Scientist: The target is FlgN from Eubacteriales: MEPQVYLSRLNEILVQKQARLKEMLDLTRLQKEAIAGDDMDELELLIAKKQARMDAVDKLDEQFLVYLQGLKRTLGIKSLDELPAWQIPGAAELKENTAAVLDILREIKVVDDENTAAVKSRIAELKGKISQSNSFRKVSAAYLRPGQNLANPYFDQKK

The starting minibinder is: MDDDEAIVRKLKKYILYREISEIWLLTNPGLYNAPSPFLGLDDEEQAELARELRRFRRALASSDSDDDDDFEDEFEEFWDEMEELAEE

Backbone model:
């Protein structure tokens, strides 16, 4: 198989991958709204929808590796860094499509990192609220315990 | 109170899923020019990493229990191994 046929297939796969990753980015932005609204059912639904896109991308990546290995074998190279981009039809396009995939992945990571920070902040807020409620219960129970009736004569013996 | 504890459990599961998906984002076999902590892996090592990561994603999705501490410990060991391979 000629190198340009391998490159054509690789580029087709990366175009499909970009489409799935753009869908993931949209889903990730919807997760930001679900987190802000404390909509845990929506958040879980969106996780499942993102996982379906990850599964689709995994299948595309399996196909990509098959054609990538074929290209490397045909050209006698071990890495795409060795690819003479200007000498083979489709090589420049492969670099462009790879850069586009990376840009979408980076954008997903930015929003995911913001969402992670928001979730961690929300967890800390809720843990503080739970701890405050537990402290009120302990104080109330101590106040009502039998045997703690009167002024503590130990007061002047404090060290 | 109990509602707040249930929300915290769901948010913690999100954090674990996010850690798995971050590794997934970094293990892209089509990104030959990308800065990646896994650029030193050959194709077979990368395929093995992808299979292990898919195993963790499937295990997390099939877990009905939010208190599966064995899963979290196993994933943390996997993550530590991946950081060593990244050669920081």
């Amino acid at each position: 198989m000629e190198p340009q046929v391998y490159l054509s297939r690789l580029n087709e796969i990366l175009v499909q991958k970009q489409a799935r990753l753009k869908e993931m980015l949209d889903l990730t932005r919807l997760q930001k709204e679900a987190i802000a609204g404390d909509d845990m059912d929506e958040l879980e639904l969106l996780i499942a929808k993102k996982q379906a896109r990850m599964d689709a991308v995994d299948k595309l990546d399996e196909q990509f590796l098959v054609y990538l290995q074929g290209l490397k074998r045909t050209l006698g190279i071990k890495s795409l860094d060795e690819l003479p981009a200007w000498q083979i039809p489709g090589a420049a396009e492969l670099k462009e499509n790879t850069a586009a995939v990376l840009d979408i992945l980076r954008e997903i990571k930015v929003v995911d990192d913001e969402n992670t920070a928001a979730v961690k902040s929300r967890i800390a807020e809720l843990k503080g609220k739970i701890s405050q409620s537990n402290s009120f219960r302990k104080v109330s129970a101590a106040y009502l315990r039998p045997g703690q009736n009167l002024a503590n004569p130990y007061f002047d013996q404090k060290k | 109170m109990d509602d707040d504890e249930a929300i915290v459990r769901k948010l913690k599961k999100y954090i674990l899923y996010r850690e798995i998906s971050e590794i997934w984002l970094l293990t892209n076999p089509g990104l030959y020019n990308a800065p990646s902590p896994f650029l030193g892996l050959d194709d077979e090592e990368q395929a093995e990493l992808a299979r292990e990561l898919r195993r963790f994603r499937r295990a997390l999705a099939s877990s009905d229990s939010d208190d599966d501490d064995d899963f979290e410990d196993e994933f943390e060991e996997f993550w530590d191994e991946m950081e060593e391979l990244a050669e920081e």

Colleague: Every structure and outcome here is a computed prediction, not a laboratory measurement.

Scientist: What do p.Leu11Lys and p.Tyr14Trp do in the binder's first helix?

Colleague: They are predicted to impair binding severely. Leu11 sat against target Met40, Val119 and Ile123, and Tyr14 against Leu43, Ile47 and Val119. The variant has no reliable pose. Burying a charge or enlarging the ring could be responsible.

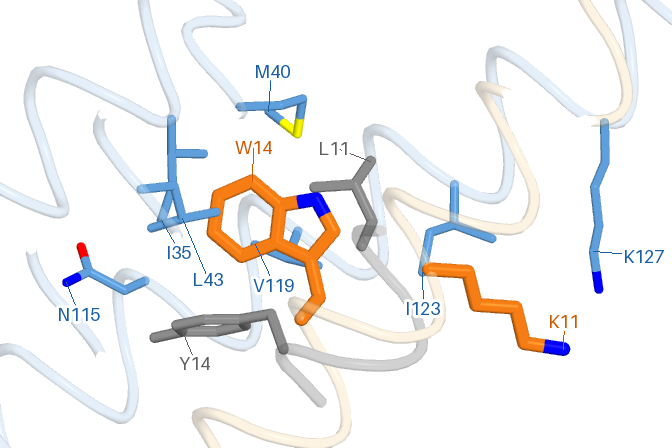
Substitutions p.Leu11Lys and p.Tyr14Trp overlaid on the earlier pose near target Met40, Leu43 and Val119, with old side chains gray, new ones orange and target residues blue. These views use one predicted model apiece and draw its polar contacts as dashes; the discussion ignores those that don't recur across predictions.

Scientist: And p.Tyr17Asp with p.Leu31Val, in the following loop?

Colleague: Predicted binding is about the same, so the start remains the incumbent. Asp17 trades packing on target Ile47, Gln51 and Met54 for a hydrogen bond to Gln51. Val31 leaves target Leu102 and only grazes Phe64.

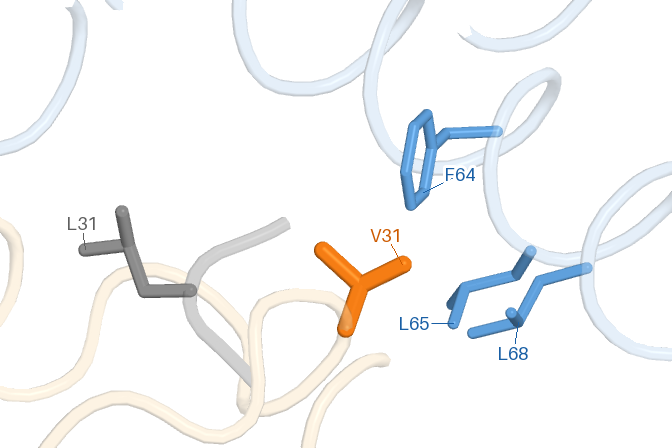
Substitution p.Leu31Val near target Phe64, Leu65 and Leu68, with the old binder overlaid on the new pose.

Scientist: What about p.Lys12Leu and p.Arg18Leu in the first helix?

Colleague: That variant is less likely to bind, by the model. Leu12 removes a charge near target Lys127 and packs on Ile123. However, Leu18 gives up arginine's salt bridges to target Asp112 and Asp113 and its hydrogen bond to Thr116, probably the costlier change.

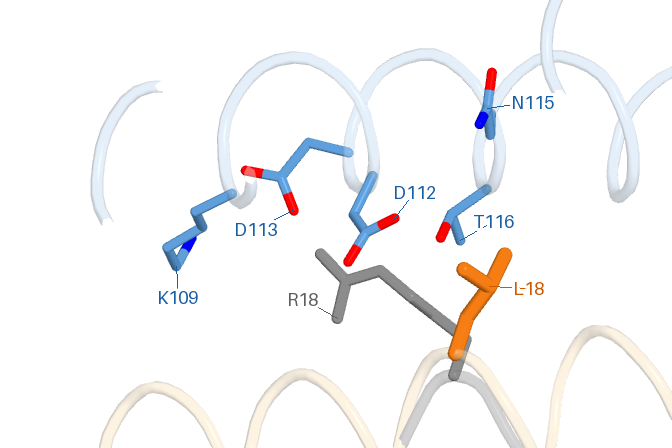
Substitution p.Arg18Leu beside target Asp112, Asp113 and Thr116.

Scientist: Suppose we take p.Leu11Ile with p.Asp43Asn, in the second helix?

Colleague: The model expects weaker binding. The pose shifts, and Ile11 keeps target Val119, Arg122 and Ile123 but loses Met40. Binder residue 43 hardly touches the target in either form, so isoleucine's different branching may be the problem.

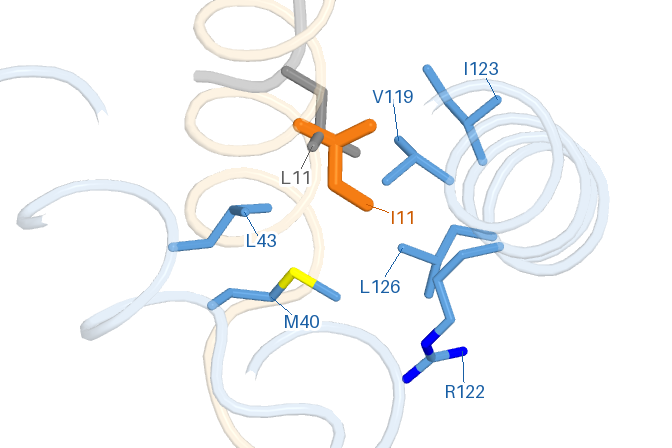
Substitution p.Leu11Ile among target Met40, Val119, Arg122 and Ile123.

Scientist: How do p.Pro35Lys in the loop and p.Arg54Leu in the second helix fare?

Colleague: They leave predicted binding essentially unchanged. Neither residue at binder position 35 makes a lasting contact. Leu54 drops the salt bridge to target Asp58, perhaps tolerably because binder Arg57 also pairs with it.

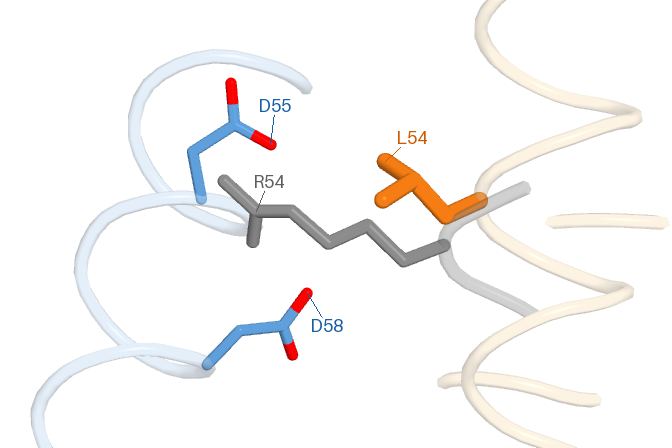
Substitution p.Arg54Leu near target Asp55 and Asp58.

Scientist: And p.Ile7Gln, early in the first helix, with p.Leu31Trp?

Colleague: The variant is about as likely to bind, by the model. Gln7 exchanges packing on target Met40 and Leu126 for a hydrogen bond to Arg122. Trp31 loses target Leu102 and finds no steady partner, so that leucine contact seems dispensable here.

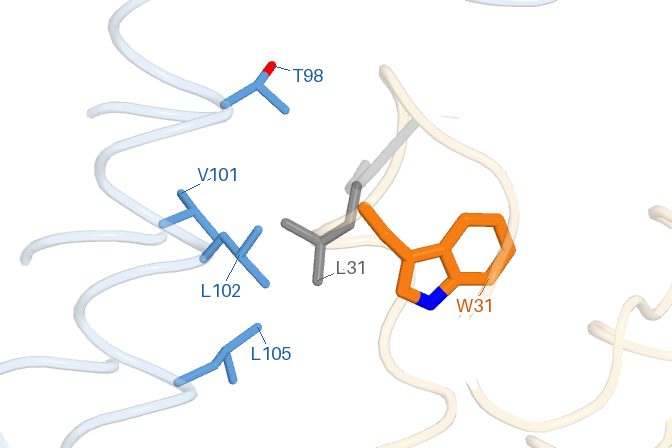
Substitution p.Leu31Trp near target Thr98, Val101 and Leu102.

Scientist: What happens with p.Lys12His and p.Pro35Gly?

Colleague: Little changes in predicted binding. The pose shifts, and His12 packs on target Ile123 where lysine sat near the like-charged Lys127. Gly35, like proline, has no steady contact. Easing that repulsion brings no evident gain.

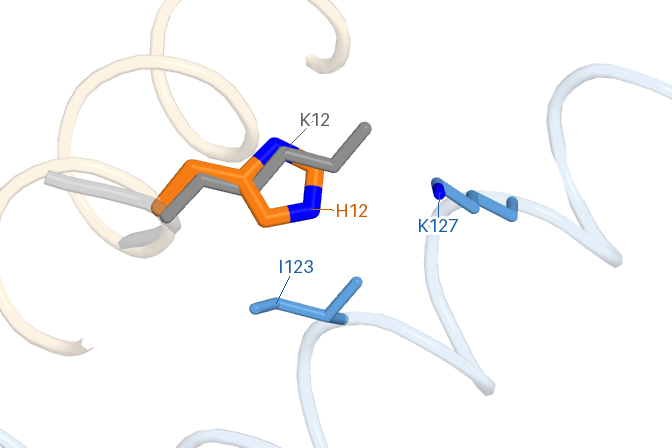
Substitution p.Lys12His beside target Ile123 and Lys127.

Scientist: What about p.Asn28Gln and p.Asn33Asp, both in the loop?

Colleague: These are predicted to improve binding, and the variant becomes the incumbent. The longer Gln28 keeps its contacts with target Lys17 and Leu105 and adds a hydrogen bond to Asp61. Where Asn33 only brushed target Asp81, Asp33 forms a salt bridge with Lys72 and a hydrogen bond to the Leu80 backbone. Either could help anchor the loop.

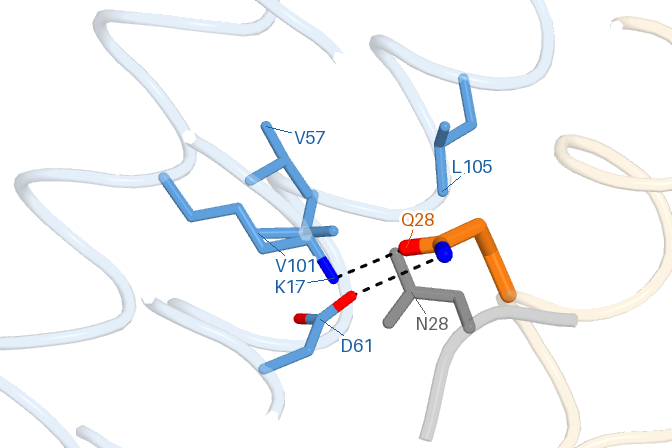
Substitution p.Asn28Gln near target Lys17, Asp61 and Leu105.

Scientist: On that incumbent, what do p.Tyr14Ala and p.Trp24Phe do in the first helix?

Colleague: They make it far less likely to bind, by the model. The pose shifts, and Ala14 scarcely reaches target Leu43 and Ile47, which tyrosine covered. Phe24 still packs on target Met24, Met54 and Val57, but lacks the ring NH that bonded to Asp58. Both losses may count.

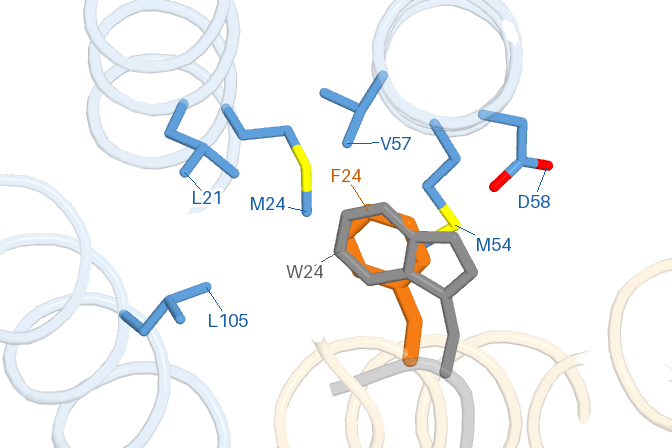
Substitution p.Trp24Phe among target Met24, Met54, Val57 and Asp58.

Scientist: And p.Arg58His in the second helix with p.Glu72Asn in the third?

Colleague: Predicted binding is impaired. Binder residue 58 only skims target Asp55 before and after, and residue 72 has no steady contact. The pose shifts and binder Gln28 loses its bond to target Asp61, but the substituted residues' own contacts don't explain the result.

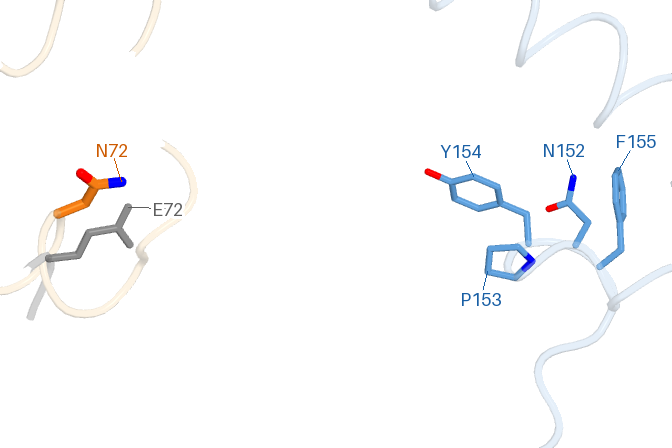
Substitution p.Glu72Asn, drawn with target Asn152, Pro153, Tyr154 and Phe155.

Scientist: What of p.Ile7Thr with p.Ala50Arg, in the second helix?

Colleague: This variant is more likely to bind, by the model, and takes over as incumbent. Thr7 keeps isoleucine's packing on target Met40 and Leu126. Ala50 had no steady contact, whereas Arg50 reaches target Asp58 and Asp61 with salt bridges. Matching that acidic patch is the likelier cause, though the pose also shifts and neither substitution appears alone.

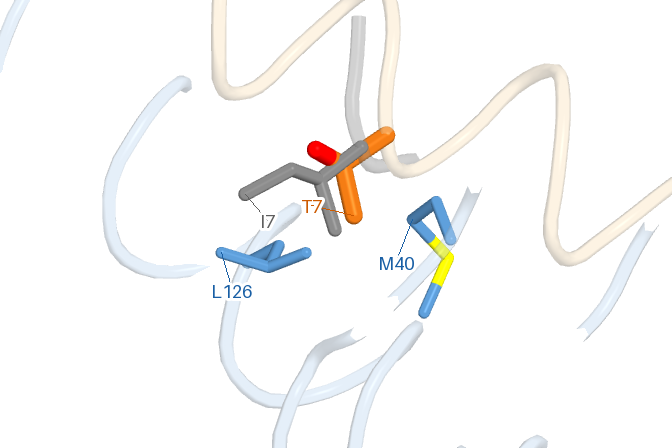
Substitution p.Ile7Thr beside target Met40 and Leu126.

Scientist: From there, what about p.Tyr17Gln with p.Leu31Val?

Colleague: The pair is predicted to impair binding. Gln17 keeps target Ile47 but loses the ring's packing on Gln51, while Val31 moves from target Leu102 to Thr98. Shrinking both was tolerated in the starting design, so the effect may depend on the pose or the replacement at 17.

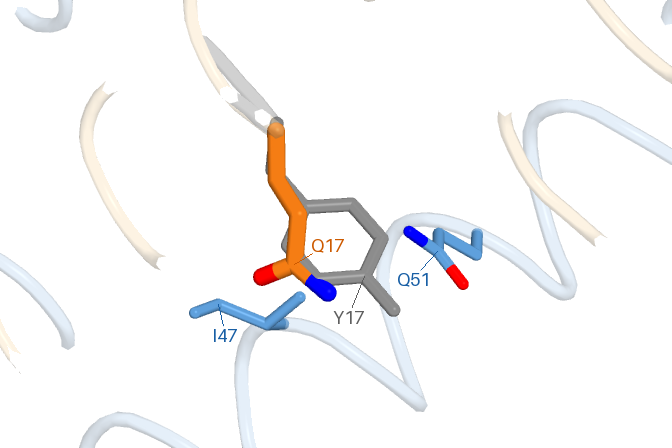
Substitution p.Tyr17Gln beside target Ile47 and Gln51.

Scientist: And p.Tyr17Gln with p.Ser21Thr, one helical turn along?

Colleague: Binding is expected to be weaker than the incumbent's. Gln17 again packs only on target Ile47. Ser21 rested on target Met54, which Thr21 merely grazes, and binder Arg18 loses its salt bridge to target Asp112. The added methyl may unsettle a close fit.

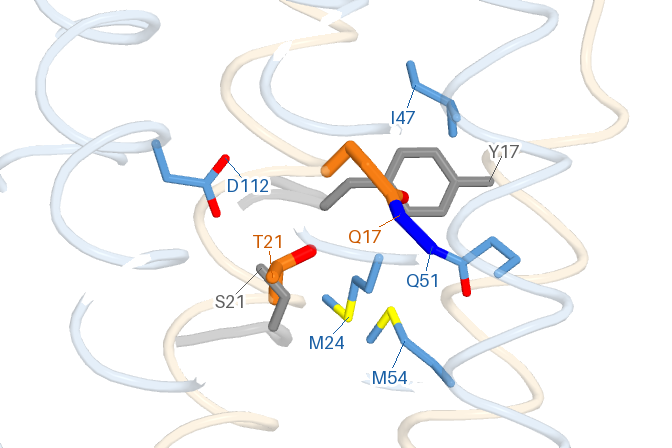
Substitutions p.Tyr17Gln and p.Ser21Thr near target Ile47, Gln51, Met54 and Asp112.

Scientist: How about p.Trp24Phe with p.Tyr32Pro in the loop?

Colleague: The model makes that less likely to bind. Phe24 loses target Leu21 and the hydrogen bond to Asp58. Pro32 gives up tyrosine's packing on target Ser79, and farther along the loop, contacts with target Leu102 and Arg106 disappear. Proline may distort the loop, so phenylalanine cannot take all the blame.

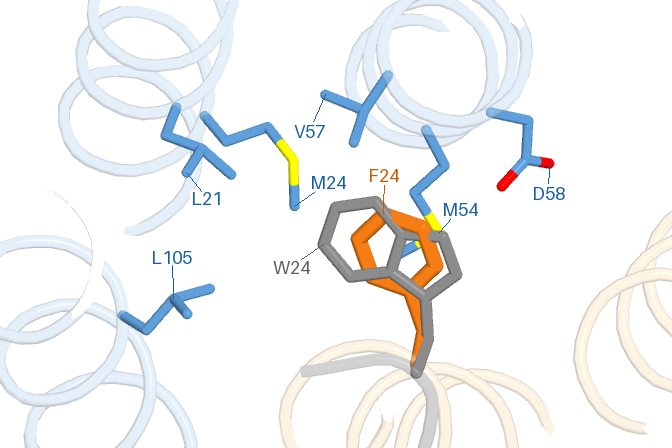
Substitution p.Trp24Phe among target Leu21, Met24, Met54 and Asp58.

Scientist: What does p.Leu31Val do alongside p.Glu87Ser, near the binder's end?

Colleague: Together they impair predicted binding. Val31 swaps target Leu102 for Thr98 and Val101, while binder Leu25, Leu26 and Pro29 each lose a packing contact. Residue 87 has no steady contact either way, which suggests that valine disturbs the loop in this incumbent.

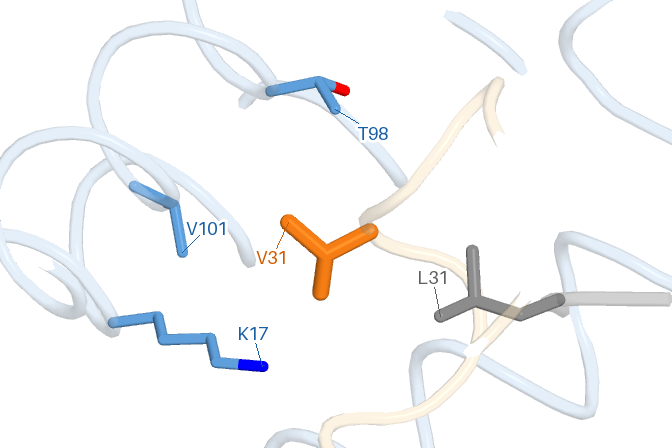
Substitution p.Leu31Val near target Thr98 and Val101, with the old binder overlaid on the new pose.

Scientist: And p.Tyr17Gln with p.Arg54Ile?

Colleague: A large loss of binding is predicted. Gln17 touches target Ile47 and hydrogen-bonds to Gln51, but Ile54 abandons salt bridges to target Asp58 and Glu62. Leucine at 54 was tolerated when arginine paired only with Asp58, so the position may matter more in this pose, or isoleucine may suit the helix less.

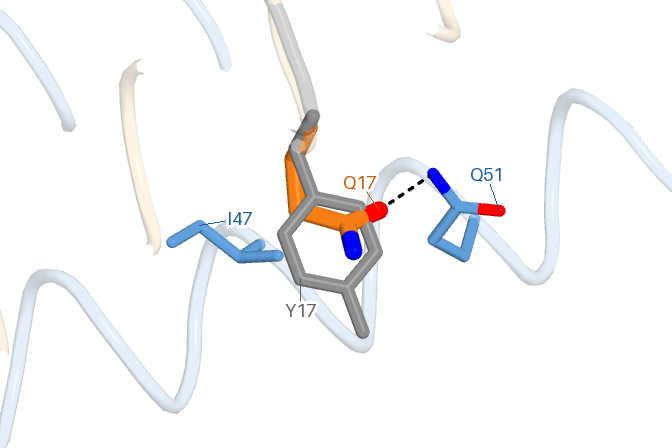
Substitution p.Tyr17Gln near target Ile47 and Gln51.

Scientist: Which design comes out best overall?

Colleague: The incumbent carrying p.Ile7Thr, p.Asn28Gln, p.Asn33Asp and p.Ala50Arg. By the model, it is far more likely to bind than the start, and its interface is predicted with confidence.

Its sequence is: MDDDEATVRKLKKYILYREISEIWLLTQPGLYDAPSPFLGLDDEEQAELRRELRRFRRALASSDSDDDDDFEDEFEEFWDEMEELAEE

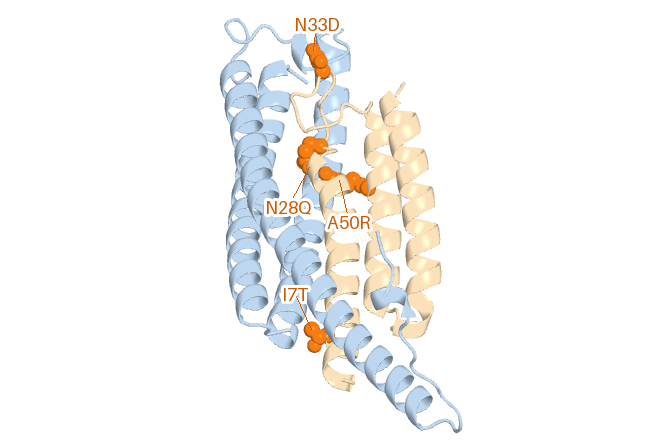
The final complex, with the target pale blue, the binder pale orange and side chains that differ from the start as orange spheres.

Scientist: So what does this target want from a binder?

Colleague: The predictions favor a helix that lays nonpolar side chains along the target: Leu11 against Met40, Val119 and Ile123, Tyr14 against Leu43 and Ile47, and Trp24 against Leu21, Met24, Met54 and Val57, with its NH bonded to Asp58. In the final pose they also favor Tyr17, a small Ser21 and Leu31.

Around that packing, they favor arginines facing target acids: Arg18 at Asp112 and Asp113, and Arg50, Arg54 and Arg57 along the stretch from Asp55 to Glu62. In the loop, Gln28 bonds to target Lys17. Asp33's role is less certain, since it ends up near the like-charged target Asp81 while binder Asp43 pairs with Lys72. Binder positions 7 and 12 appear more forgiving.

The predictions argue against charge or altered branching at binder position 11, resizing the aromatics at 14 and 24, proline at 32, and nonpolar replacements for Arg18 or, in the final pose, Arg54. Because the substitutions came in pairs, each of these preferences is an inference.